Nanobody design against cerato-platanin

Target, cerato-platanin: MKLSTLLAPLALIPSIYAVKTTYDTVYENPKGSLATVACSNGDNGLLTRGFTTFGSLPSFPRIGGAPAVTGWNSPGCGTCWNLTYTNPQGVSKSVVITAIDVAIPNYNIALSAMNELTNNQAVQFGIVPVTAAQVPASACGL

Starting nanobody: EVQLVESGGGVVQPGGSLRLSCVASRITVSESQIAWYRQTPGNQRDWLATIFPDGLPAYADSVKGRFTVSRDNAKNTVYLQMNSLRPEDTALYYCRDPNHNYWGQGTLVTVSS

In silico complex, binder last:
């Protein structure tokens, strides 16, 4: 019996592993303008797709900055990311986030979204490790 | 280190005009998204206007038609031209580059008779 073939799934742990997220309360404001974030105008922007405010996004308040967004009009704008936090007891929680802004090198998401991950401990923790995987845009309602 | 320095604030009568400046260092304004905000004591910063790298502007409804954002690439400076000022425009004014997560120091505008 060869266990080495069962270890091939380690190649399924991509370079997106070992990132972190913080929170930012600006993403809680449904009236916040998309003109204030990197994913604003331009061919890849969310204003160009007909959205105007953070609250107009289908996944609001599950929005934030992501490493996939490299700057204004990034091809990463409007991509959808499943973030997973695993606590010290081994319990995992996940949230999908629409990428709307820069947050190099990590994520920076709405406070309520980070509270979903942390069982309402986002403020106490400030920053947590997460795993991130891109999912279809339809998971964020796009 | 990226720095944004606001200036041009002062005291003006209602109906008057001011031009604010945001001088940038360590970034190039023609490649940047620069936004203007204002804040009164006890309140959140309110977004006013953005100038995008392609040179197009966006405005909040509260200032559209009265305020104009522009830039001078040779001076690495963004401007906010404020016309038809009202007492409600009294605030501390800031410029910001979202890609670098820095706030300027602010410049005070007071509109009073």
């Amino acid at each position: 019996m060869k266990l080495s073939t069962l270890l091939a799934p380690l190649a399924l742990i991509p370079s997106i592993y070992a990132v972190k997220t913080t929170y930012d309360t600006v993403y809680e404001n449904p009236k916040g303008s998309l003109a204030t974030v990197a994913c604003s105008n331009g061919d890849n922007g969310l204003l160009t797709r007909g959205f105007t405010t953070f609250g107009s996004l289908p996944s609001f308040p599950r929005i934030g900055g992501a490493p996939a967004v490299t700057g204004w009009n990034s091809p990463g704008c409007g991509t959808c990311w499943n973030l997973t936090y695993t606590n010290p007891q081994g319990v995992s929680k996940s949230v999908v986030i629409t990428a709307i802004d820069v947050a190099i090198p990590n994520y920076n998401i709405a406070l309520s979204a980070m509270n979903e991950l942390t069982n309402n401990q986002a403020v106490q923790f400030g920053i947590v490790p997460v795993t991130a995987a891109q999912v279809p845009a339809s998971a964020c309602g796009l | 280190e990226v720095q944004l320095v606001e200036s041009g604030g002062g005291v003006v009568q209602p109906g008057g005009s001011l031009r604010l400046s945001c001088v940038a260092s360590r970034i190039t304004v023609s490649e940047s998204q620069i936004a203007w905000y204002r804040q009164t004591p006890g309140n959140q910063r309110d977004w006013l206007a953005t100038i995008f790298p392609d040179g197009l502007p966006a405005y909040a409804d509260s200032v559209k038609g009265r305020f104009t954002v522009s830039r001078d690439n040779a001076k690495n400076t963004v401007y906010l031209q404020m016309n038809s000022l009202r007492p409600e425009d009294t605030a501390l004014y800031y410029c910001r580059d979202p890609n670098h997560n820095y706030w300027g120091q602010g410049t005070l505008v007071t509109v009073s008779s």

Residues are numbered sequentially along each chain, not by an antibody scheme. The target site comprises helical Ala35, Thr36 and Leu47, and loop residues Ser33, Val37, Ala38, Ser40, Asn41, Gly71, Trp72 and Val102. All structures and binding outcomes here are computed predictions, not measurements.

In the starting complex, binder Gln33 in CDR1 hydrogen-bonds to target Ser40 and the backbone of Ala35 and Val37. Framework Trp47 rests against target Ser33, Ala35 and Thr36. In CDR2, Thr50 hydrogen-bonds to the target's Ala35 backbone, Phe52 covers Ala35, Ser40 and Asn41, and Pro53 and Asp54 lie against Trp72, with Asp54 also hydrogen-bonding to Asn41. Each mutant is compared with the parent sequence, meaning the best design so far.

Should the binder carry Q33V and F52Y, its predicted affinity will fall. Val33 touches target Trp72 but cannot make glutamine's hydrogen bonds. Tyr52 keeps the ring's contacts, reaches Trp72 and hydrogen-bonds to the target's Ala35 backbone. Elsewhere, binder Ala35 meets target Thr36, binder Gln44 hydrogen-bonds to target Asn29, and binder Arg96 forms a salt bridge with target Asp24, while Asp54 loses its bond to Asn41. The lost hydrogen bonds may outweigh these gains, though neither change is tested alone.

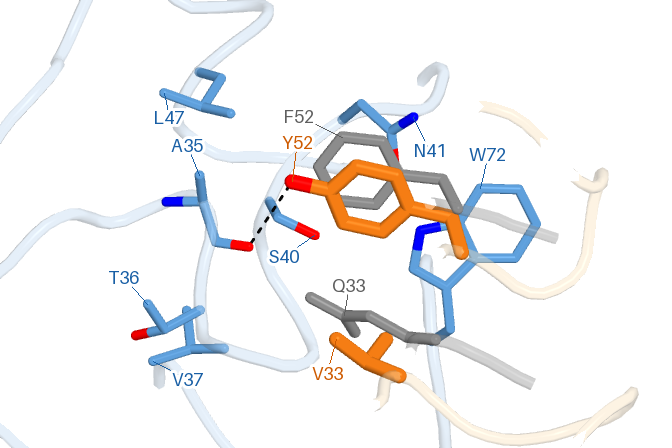
Q33V and F52Y near target Ala35, Val37, Ser40, Asn41 and Trp72, with old side chains gray, new ones orange and target residues blue. In every panel, a dashed line is a polar contact in that particular model; the discussion ignores those that don't recur across predictions.

The predicted consequence of L56D with P57I, both in CDR2, is strengthened binding. Asp56 only grazes target Asn41, as leucine does, and position 57 has no lasting target contact before or after. The contacts do not explain the gain. Both changes enter the parent sequence.

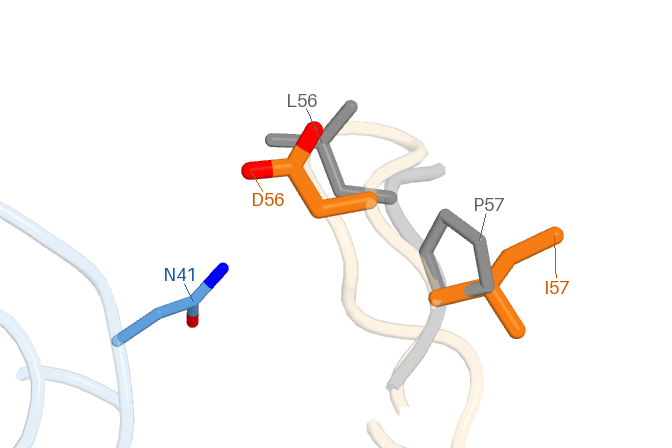
L56D and P57I with target Asn41.

If T28P in CDR1 and H100R in CDR3 are applied, modelled binding goes up. Neither position holds a stable contact with the target in either version. Proline may stiffen its loop, but the cause is unresolved and the credit belongs to the pair. Both are carried forward.

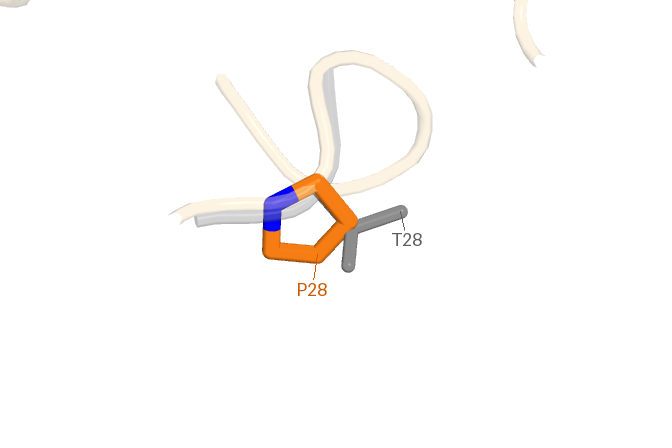
T28P, with no target residue close enough to draw.

Binding-wise, the F52N mutant is predicted to be impaired. The parent's Phe52 spans target Ala35, Ser40, Asn41 and Trp72. Asn52 hydrogen-bonds to Asn41 and still touches Trp72, but leaves Ala35 and Ser40. Binder Gln33 gains contact with Trp72, yet both it and Thr50 lose their bonds to the target's Ala35 backbone, and Trp47 leaves target Ser33. The broad ring seems to help seat its neighbours in a way that a small amide cannot.

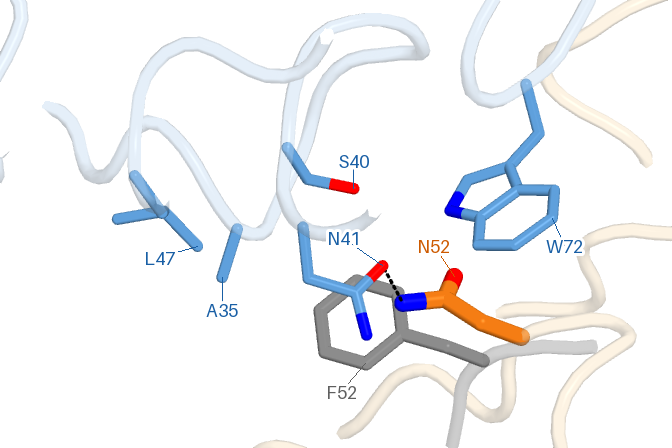
F52N among target Ala35, Ser40, Asn41, Leu47 and Trp72.

What F52S with N99R does is sharply reduce predicted binding, leaving no reliable binding position. In the parent, Asn99 in CDR3 nestles against target Gly71 and Trp72 and hydrogen-bonds to the Trp72 backbone. Arginine may be too long for that fit, while serine removes the ring at 52. Either or both could be responsible.

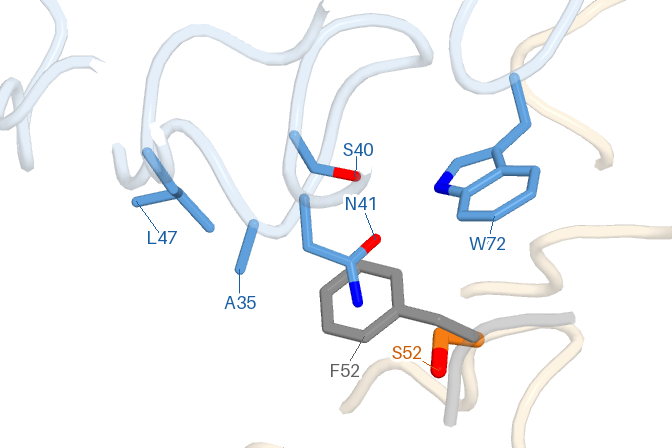
F52S among target Ala35, Ser40, Asn41, Leu47 and Trp72.

Should the binder carry D54Y, its affinity is expected to drop. Tyr54 still lies against target Trp72, but aspartate's hydrogen bond to Asn41 is gone. A short acceptor apparently serves this spot better than an aromatic ring.

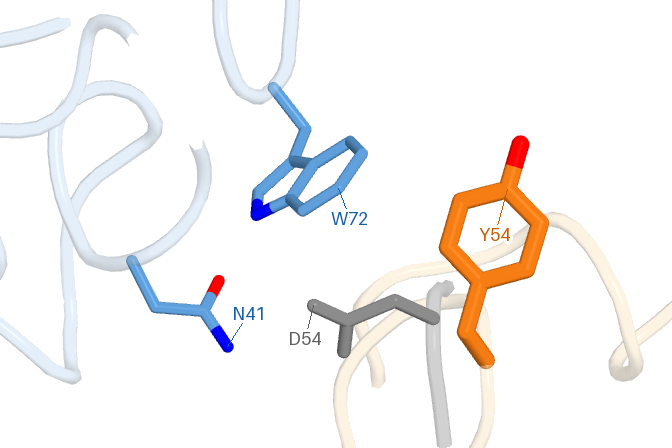
D54Y beside target Asn41 and Trp72.

The computed consequence of F52D with N99Y is greatly weakened binding, with no dependable model of the complex. Aspartate puts a charge where Phe52 covers the surface around target Ala35, and tyrosine puts a bulky ring where Asn99 meets the Trp72 backbone. Both are plausible misfits, and their effects cannot be separated.

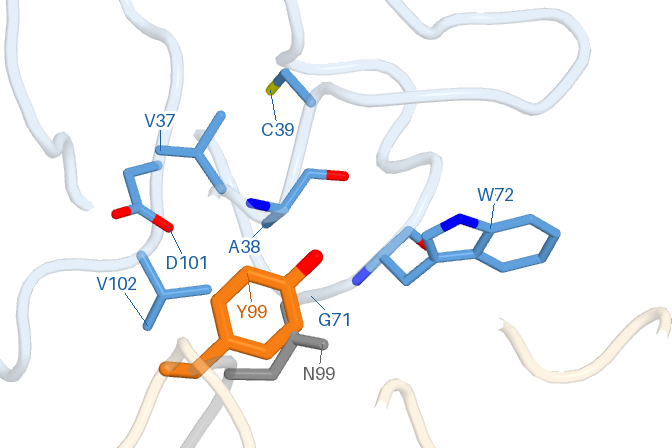
N99Y on the parent's pose, near target Val37, Ala38, Gly71, Trp72 and Val102.

If P53I and D54H are applied, predicted binding goes down steeply, and the nanobody's placement becomes uncertain. Both original residues lean on target Trp72. Replacing proline may loosen the CDR2 turn, while histidine may be unable to reproduce aspartate's bond to Asn41.

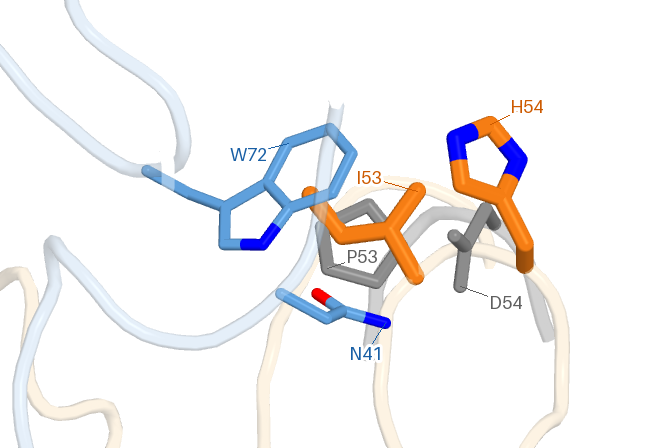
P53I and D54H beside target Asn41 and Trp72.

The mutant with F52V and N99R is severely impaired in modelled binding and has no convincing docked arrangement. Valine is hydrophobic but much shorter than phenylalanine, so it probably cannot stretch from target Ala35 to Trp72. Because Arg99 again replaces the asparagine that bonds to Trp72, this result does not show how valine alone would fare.

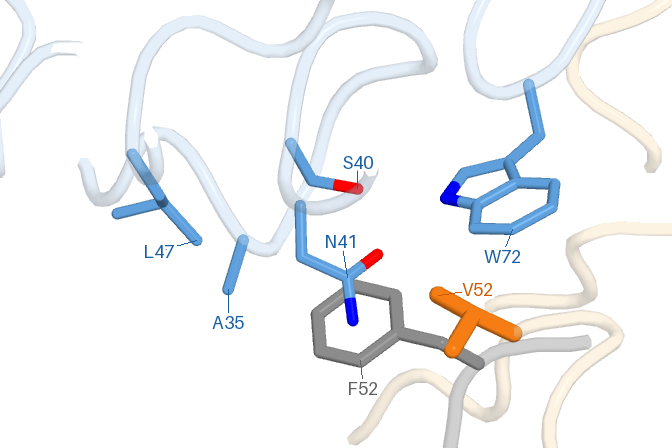
F52V among target Ala35, Ser40, Asn41, Leu47 and Trp72.

Together, D54L and R96L cut predicted binding heavily, and no trustworthy complex emerges. Leucine cannot supply Asp54's hydrogen bond to target Asn41. Arg96 in CDR3 only brushes target Thr36 in the parent, though it might also support its own loop. Tyrosine at 54 loses the same bond at less cost, which suggests that more than this bond is involved.

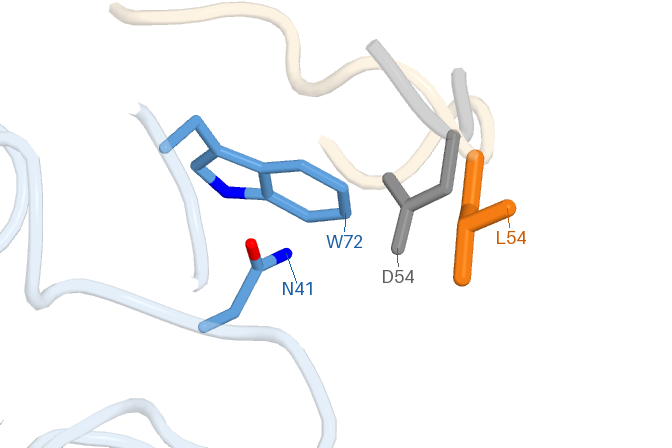
D54L beside target Asn41 and Trp72.

Should the binder carry T50L, its computed affinity will fall a long way, with its position on the target no longer well defined. This change alone accounts for the loss. Leucine lacks the hydroxyl that lets Thr50 bond to the target's Ala35 backbone, and its extra bulk probably crowds the helix.

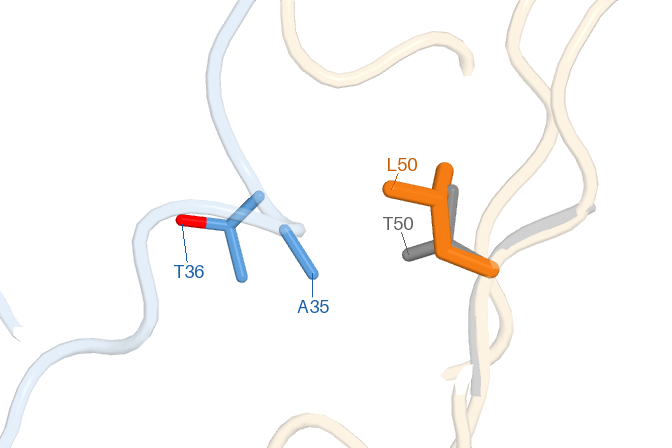
T50L on the parent's pose, beside target Ala35 and Thr36.

The expected consequence of P53E with D54T is much weaker binding, again without a credible bound structure. Glutamate replaces the compact proline against target Trp72 with a flexible, charged chain, and threonine may not reach Asn41 as Asp54 does. Moving the negative charge along by one residue does not appear to preserve the fit.

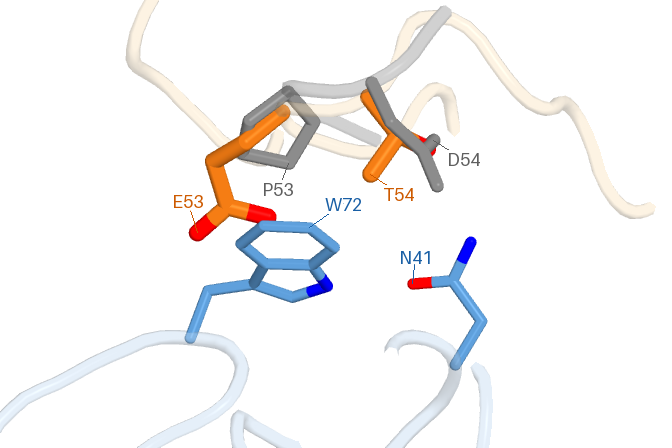
P53E and D54T on the parent's pose, beside target Asn41 and Trp72.

If N99K is applied, predicted binding goes down. Asparagine's close fit against target Gly71 and Trp72 and its backbone hydrogen bond give way to a lysine that only skims Thr70, Gly71 and Val102. This single change suggests that a short amide suits the loop better than a long, positively charged chain.

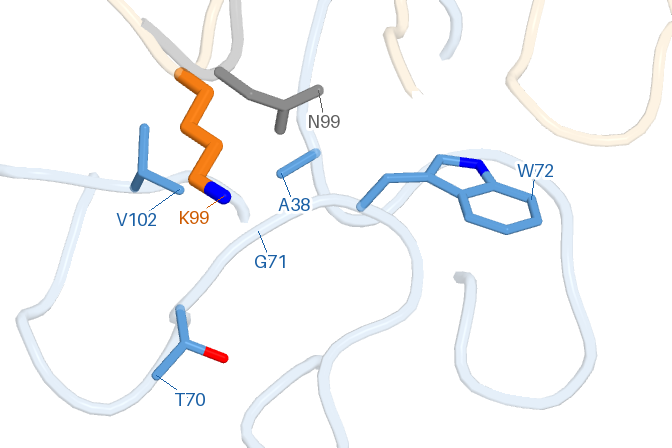
N99K near target Ala38, Thr70, Gly71, Trp72 and Val102.

Binding-wise, the P98V mutant is predicted to be greatly improved. Pro98 in CDR3 makes only glancing contact with target Thr36 and Asp101, whereas Val98 settles against Val37, pairing two small hydrophobic side chains. Binder Arg96 also gains a hydrogen bond to the Thr36 backbone, perhaps because removing proline lets the loop adjust. The change joins the parent sequence.

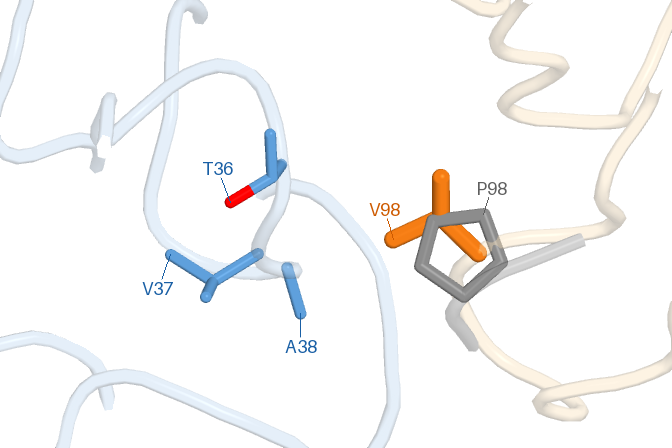
P98V beside target Thr36, Val37 and Ala38.

What Q33W with N99A does is lower modelled binding drastically, so that the nanobody cannot be placed with confidence. Tryptophan is probably too large to mimic Gln33's bonds to target Ala35, Val37 and Ser40, and alanine has no amide to offer the Trp72 backbone. The share of each change is unknown.

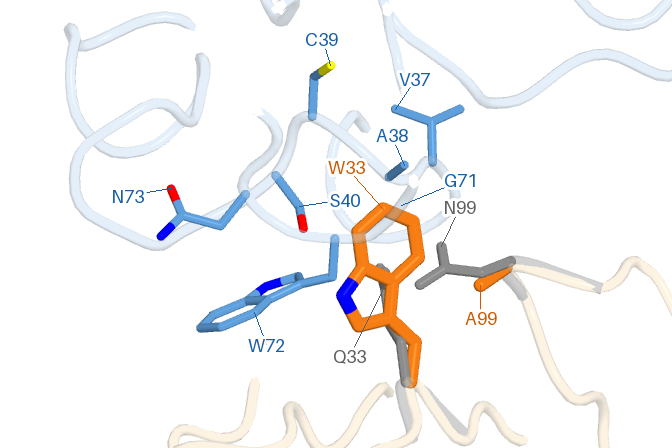
Q33W and N99A on the parent's pose, near target Val37, Ser40, Gly71 and Trp72.

The best design overall carries T28P, L56D, P57I, P98V and H100R. It has a confidently modelled interface and is predicted to bind far better than the starting nanobody.

Final sequence: EVQLVESGGGVVQPGGSLRLSCVASRIPVSESQIAWYRQTPGNQRDWLATIFPDGDIAYADSVKGRFTVSRDNAKNTVYLQMNSLRPEDTALYYCRDVNRNYWGQGTLVTVSS

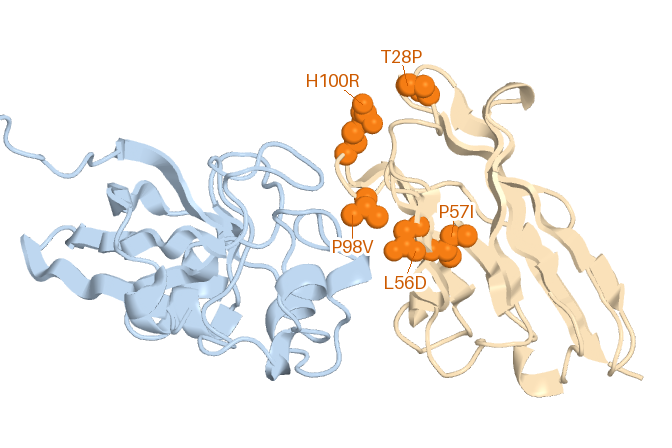
The final complex, with the target pale blue, the binder pale orange and side chains that differ from the start as orange spheres.

The predictions favor a binder that offers compact polar groups to this target's exposed backbone: Thr50 for target Ala35, Asn99 for Trp72, and Gln33 for Ala35, Val37 and the nearby Ser40. They also favor a short acceptor, Asp54, for target Asn41, a broad ring at binder position 52 between target Ala35 and Trp72, and a small hydrophobic residue at 98 against target Val37. Binder Trp47, Pro53 and Arg96 complete the interface, although Trp47 is never varied, and Gln33, Pro53 and Arg96 are replaced only alongside other changes.

The predictions argue against a bulky hydrophobe at 50, a small polar residue at 52, a ring in place of Asp54 and a long basic chain at 99. Binder positions 28, 56, 57 and 100, which have little or no target contact, leave more room for change.